Biochemist: The target is an Hpt domain-containing protein from Calditrichota bacterium.

Target sequence: MGEVLNREELMARVDNDLELLGELIELYREDAPELLEQVRKAIEEHHGPNLKHYAHTLKGAVGNFCAQRAYELAYKLEKAGAENDFSTAAQDYQALVEELQRVEQALDGLASECAAGSSV

Starting binder: QVIEVLKKFFEKAFEEFEKDGSEESLFEVFREIRAFLKKNGLEEFRSVLMQVFIEFFKEEKREKKKGKKHKIKKKLKKLFKKFLKKIKKQ

Structural biologist: All structures and binding outcomes here are computed, and none has been tested experimentally.

Biochemist: The first mutant makes E23→Y and K38→E in the binder's second helix. E23 sits near the target's like-charged E19, and K38 forms a salt bridge with target E34. What happens?

Structural biologist: Predicted binding is greatly reduced, with no reliable placement on the target. Putting a glutamate opposite E34 probably turns attraction into repulsion, though the tyrosine may also contribute. The starting design remains our template, the best so far.

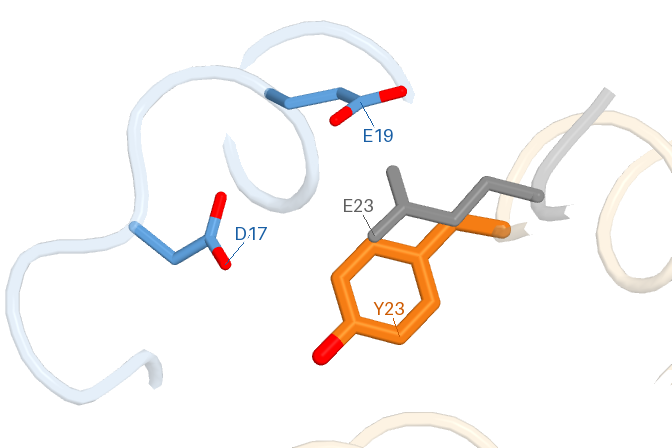
E23→Y near target D17 and E19, with the old side chain gray, the new one orange and target residues blue. Here and below, any dashes link polar atoms that lie close in one sampled model; the discussion ignores those that don't recur across predictions.

Biochemist: How about E43→M, in the third helix? The glutamate only grazes target H53, Y54 and T57.

Structural biologist: Predicted affinity increases, so this becomes the template. M43 packs against target L35, while binder E44 loses its hydrogen bond to target H53. A flexible, nonpolar side chain plausibly suits that leucine and removes a negative charge near an acidic surface.

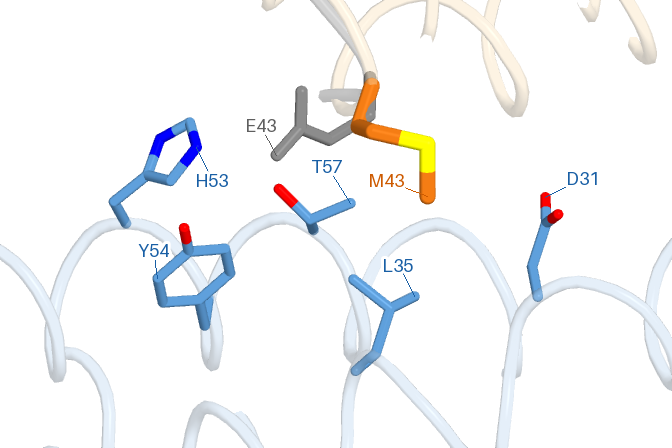
E43→M with target D31, L35, H53, Y54 and T57.

Biochemist: In the second helix, R34 lies against target L27, hydrogen-bonds to its backbone and forms salt bridges with E30 and D31. What does R34→V do?

Structural biologist: That mutant is predicted to bind far more weakly, and its position is uncertain. Valine is short and cannot donate a side-chain hydrogen bond, so it probably leaves those polar groups without a partner.

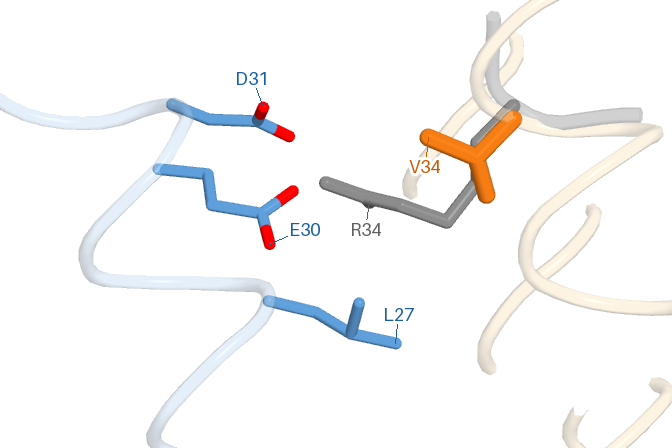
R34→V overlaid on the template's pose, with target L27, E30 and D31.

Biochemist: Take E23→F and F30→Y in the second helix, with I54→M and K61→H in the third. E23 is near target E19, and F30 has no steady contact. I54 packs against target R13 and L24, and K61 hydrogen-bonds to the backbone of D15.

Structural biologist: Predicted affinity decreases sharply, and no convincing complex emerges. Replacing the branched isoleucine or shortening the lysine could disturb the fit, but the edits cannot be separated.

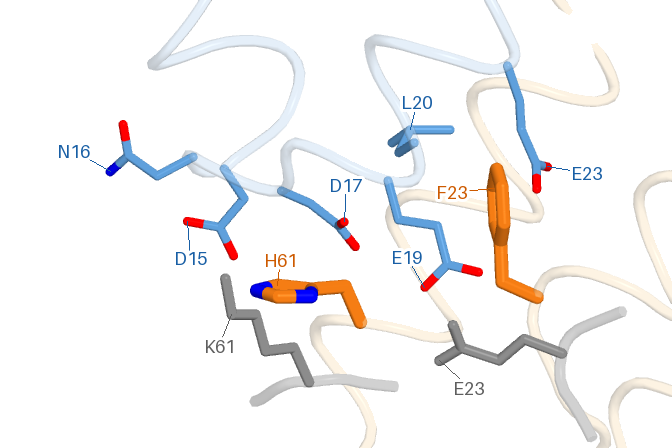
K61→H and E23→F with target residues including D15, D17, E19 and E23.

Biochemist: And F27→W? That second-helix phenylalanine rests on target L20 and E23.

Structural biologist: Predicted binding is essentially unchanged, so the template stays. Tryptophan keeps those contacts and reaches target L27, but binder I54 loses its packing against target R13. There seems to be room for a larger ring, without a net benefit.

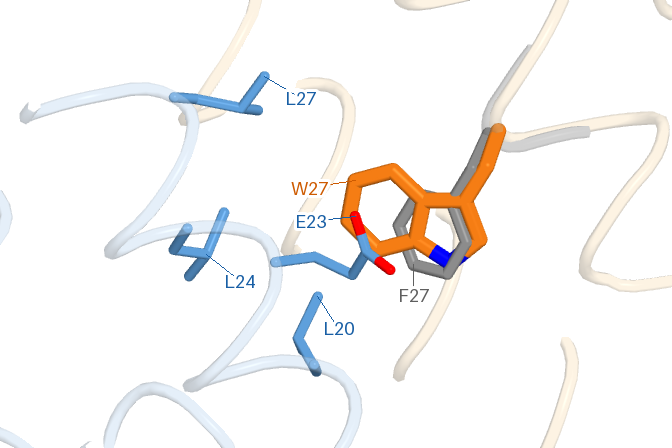
F27→W with target L20, E23, L24 and L27.

Biochemist: R46, in the third helix, packs against target D31 and forms a salt bridge with it. What about R46→F?

Structural biologist: The prediction is for much weaker binding, without a dependable pose. A nonpolar ring beside the aspartate would probably shield it from water while offering no hydrogen bond in return.

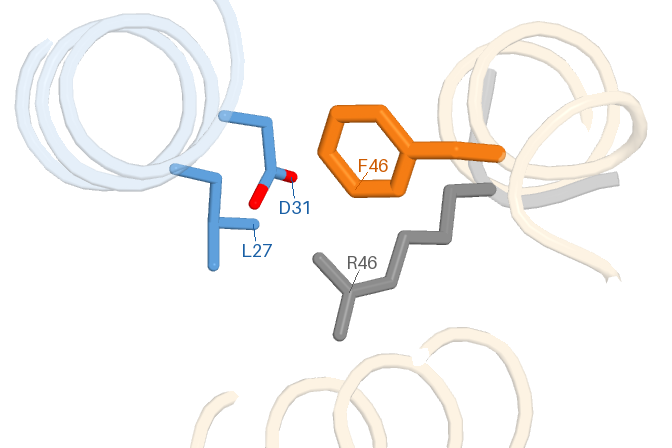
R46→F with target L27 and D31.

Biochemist: Suppose we combine F30→R, K38→R, R46→H and F57→Y. F30 has no regular target partner, K38 pairs with target E34, and R46 with D31. F57, in the third helix, packs against target L20.

Structural biologist: Predicted binding is severely reduced, and the binder has no well-defined placement. Putting a charge at 30 might disturb the binder's own packing, but this mutant cannot convict any single edit.

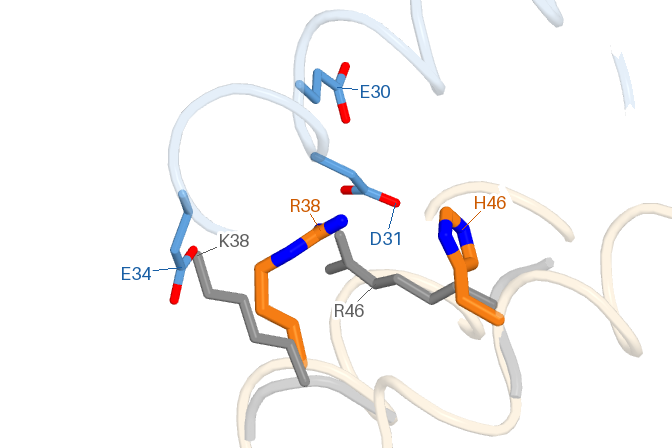
K38→R and R46→H overlaid on the template's pose, with target E30, D31 and E34.

Biochemist: What about E23→T with R34→H? E23 faces target E19, while R34 engages target L27, E30 and D31.

Structural biologist: This mutant is predicted to bind more tightly, and both edits enter the template. T23 just brushes E19, and H34 packs against L27 and hydrogen-bonds to D31. Binder K38 switches from target E34 to D31, while M43 leaves target L35 and E44 leaves target T57. Threonine may relieve repulsion, and histidine keeps a polar link that valine could not offer, though neither edit earns the credit alone.

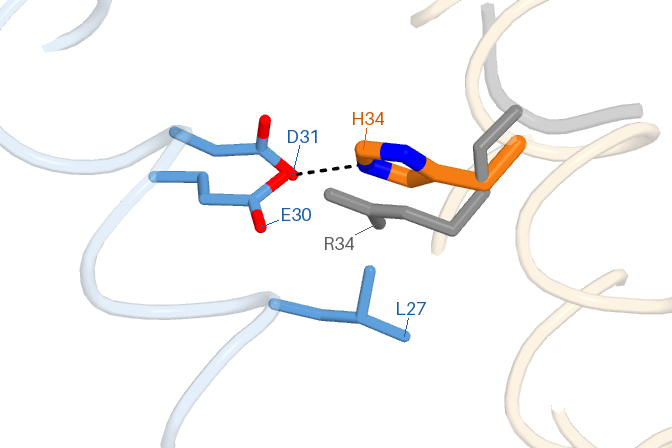
R34→H with target L27, E30 and D31.

Biochemist: Now E32→Q in the second helix and K58→A in the third. E32 has no steady target contact, while K58 hydrogen-bonds to the backbone of target R13 and lies against D15.

Structural biologist: Predicted affinity decreases steeply. Q32 also stays clear of the target, and A58 hardly reaches R13 or D15. Elsewhere, binder M43 gains target E34 and L35, and R46 pairs with E34, but R31 leaves target L27 and K38 loses D31. Losing the lysine's hydrogen bond is the likelier cause, although it is not isolated.

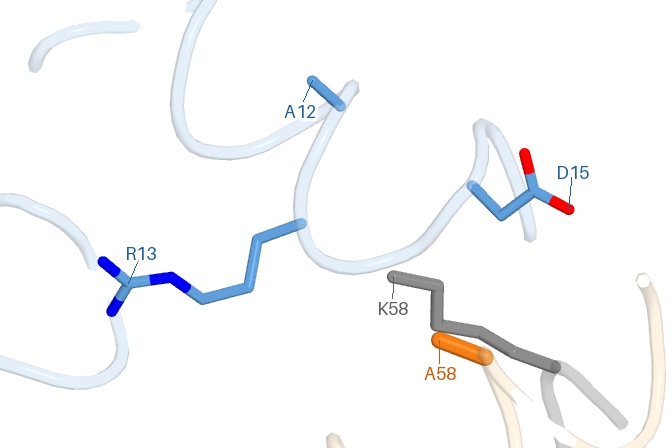
K58→A with target A12, R13 and D15.

Biochemist: Consider F27→L, M43→K, R46→L and K58→R. F27 covers target E19, L20 and E23, both M43 and R46 contact target D31, and K58 holds R13 and D15.

Structural biologist: Predicted binding is heavily reduced, with no trustworthy arrangement of the pair. Leucine at 46, like phenylalanine, cannot hydrogen-bond to D31, which may be part of the explanation.

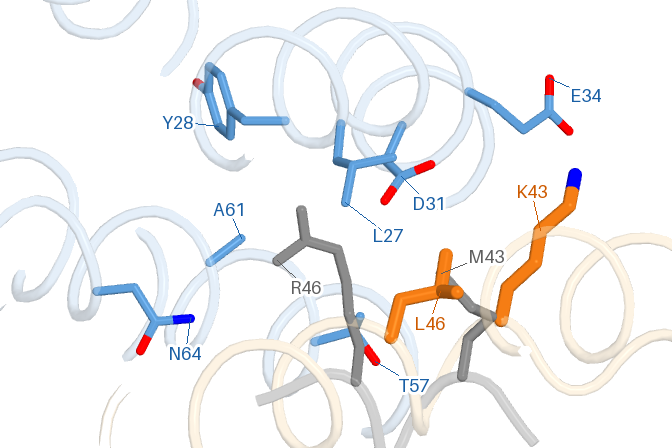
R46→L and M43→K with target residues including L27, D31, E34 and T57.

Biochemist: How does F57→A with K61→R fare? F57 sits on target L20, and K61 hydrogen-bonds to the backbone of target D15.

Structural biologist: It is predicted to bind much more weakly, and the pose is unresolved. Alanine probably leaves L20 poorly covered. Arginine keeps the charge at 61, but its different shape could matter too.

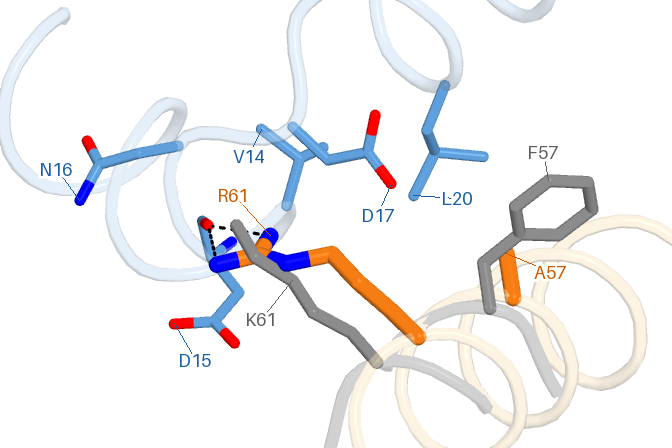
K61→R and F57→A with target residues including D15, D17 and L20.

Biochemist: Another mutant has F27→L, F53→Y, I54→V and K58→H. F27 touches target E19, L20 and E23, and third-helix F53 touches L20, E23 and L24. I54 packs against target R13, L20 and L24, while K58 meets R13 and D15.

Structural biologist: There is a large decrease in predicted affinity, and no credible docking. Smaller side chains and an added hydroxyl could spoil the packing over the target's leucines, though the individual effects are unknown.

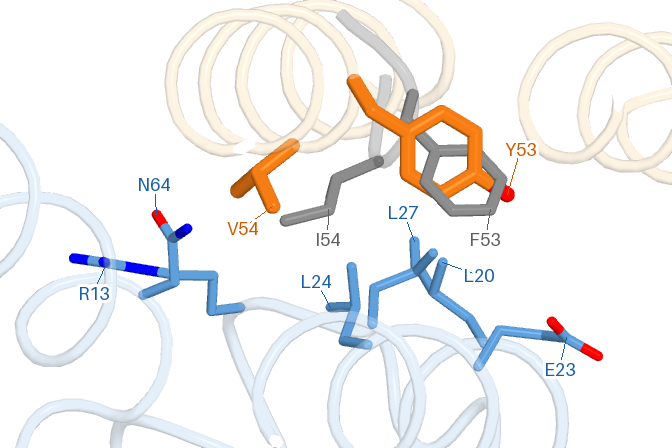
F53→Y and I54→V with target residues including R13, L20, L24 and L27.

Biochemist: What if F57, on target L20, undergoes F57→M alone?

Structural biologist: Predicted binding is improved, and M57 joins the template. It packs against the same leucine, so the contacts do not explain the gain. A flexible nonpolar chain may simply fit more comfortably than a rigid ring.

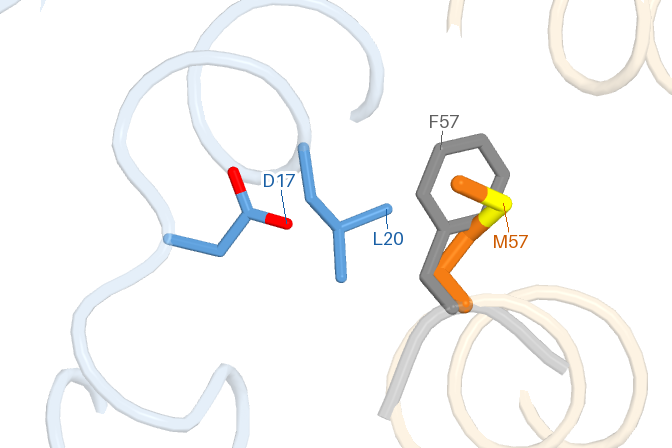
F57→M with target D17 and L20.

Biochemist: Then F27→V with K61→G? F27 lies across target E19, L20 and E23, and K61 now forms a salt bridge with target D17.

Structural biologist: Predicted affinity decreases drastically, leaving the binding mode unclear. Valine offers less packing surface, while glycine removes the charge and tends to destabilize helices. Either could be responsible.

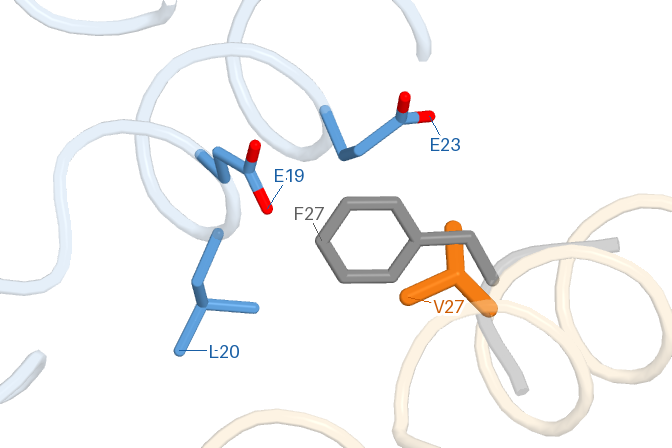
F27→V with target E19, L20 and E23.

Biochemist: And K58→E, replacing the lysine that meets the target's R13 backbone and D15?

Structural biologist: This mutant is predicted to bind far more weakly, with no settled pose. Glutamate cannot donate a hydrogen bond to a backbone carbonyl, and it probably repels D15. That fits the alanine result and suggests the lysine matters.

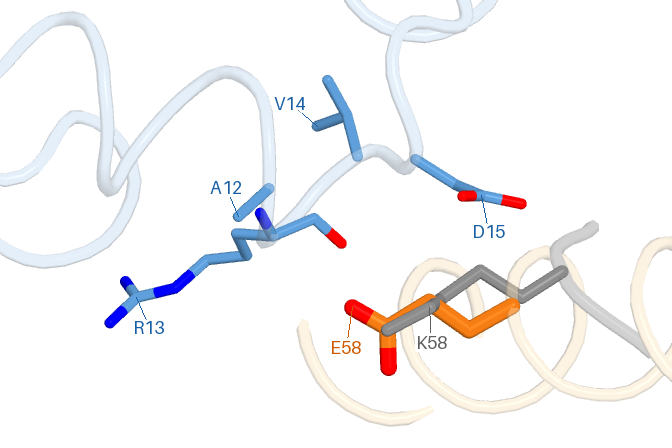
K58→E overlaid on the template's pose, with target A12, R13, V14 and D15.

Biochemist: What about Q1→S, F27→Y, R46→H and F53→M? Q1, at the binder's loop-like tip, has no steady target contact. F27 touches target E19, L20 and E23, R46 contacts D31 and T57, and F53 touches L20, E23 and L24.

Structural biologist: Predicted binding is improved, and all these edits pass into the template. S1 remains uninvolved. Y27 keeps the ring's contacts and adds a hydrogen bond to the L20 backbone. H46 packs against D31 and hydrogen-bonds to it, and M53 lies on target L24 and L27.

Elsewhere, binder H34 gains target E30, M43 regains L35, and S47 makes a backbone hydrogen bond to N64. Binder R31 loses target L27 and E30, and K38 loses D31. The tyrosine hydroxyl and flexible methionine may both help, but the credit cannot be divided. Histidine at 46 is evidently tolerated here, despite the earlier mutant that carried it.

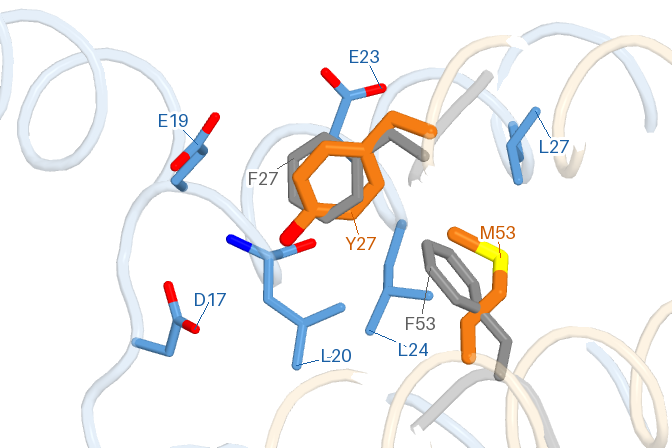
F27→Y and F53→M with target residues including L20, E23, L24 and L27.

Biochemist: L6, in the first helix, has no steady contact with the target. What does L6→F do?

Structural biologist: Predicted affinity decreases, so the template stays. F6 makes no steady contact either. Binder H34 gains a hydrogen bond to target E30 and packing against D31, K38 trades target E34 for D31, and M43 loses L35. These shifts give no clear explanation, though a bulkier side chain might alter how the binder's helices pack.

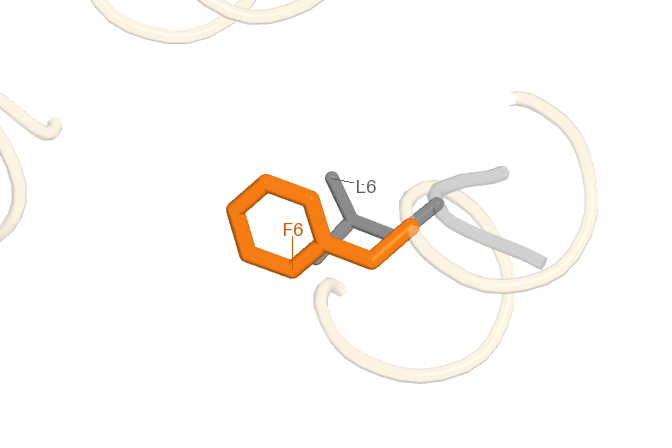
L6→F, with no target residue close enough to be drawn.

Biochemist: Which design is best overall?

Structural biologist: The one carrying Q1→S, E23→T, F27→Y, R34→H, E43→M, R46→H, F53→M and F57→M. It is predicted to bind much more tightly than the start, with a confidently modelled interface.

Final binder: SVIEVLKKFFEKAFEEFEKDGSTESLYEVFREIHAFLKKNGLMEFHSVLMQVMIEFMKEEKREKKKGKKHKIKKKLKKLFKKFLKKIKKQ

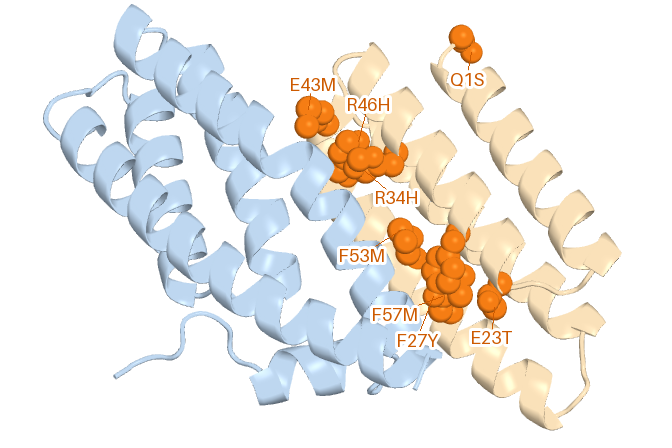
The whole final complex, with the target pale blue, the binder pale orange and side chains that differ from the start as orange spheres.

Biochemist: So what does this target want from a binder?

Structural biologist: The predictions favor nonpolar packing over target L20, L24 and L27, supplied by binder M50, M53, I54 and M57, with an aromatic residue at 27 alongside. Methionine also suits position 43, near target L35.

Around that patch, they favor partners for the target's acidic and backbone groups. Binder H34 and H46 hydrogen-bond to target D31, R31 pairs with target E23, and K38 pairs with target E34. K58 holds the target's R13 backbone beside D15, while binder E44 and S47 meet target H53, G60 and N64. A small neutral residue at 23 accompanies improved predicted binding.

They argue against nonpolar replacements at 34 or 46 and a negative charge at 58. Less certainly, because the edits come in combinations, they also disfavor a negative charge at 38, losing the ring at 27 and cutting 57 or 58 down to alanine.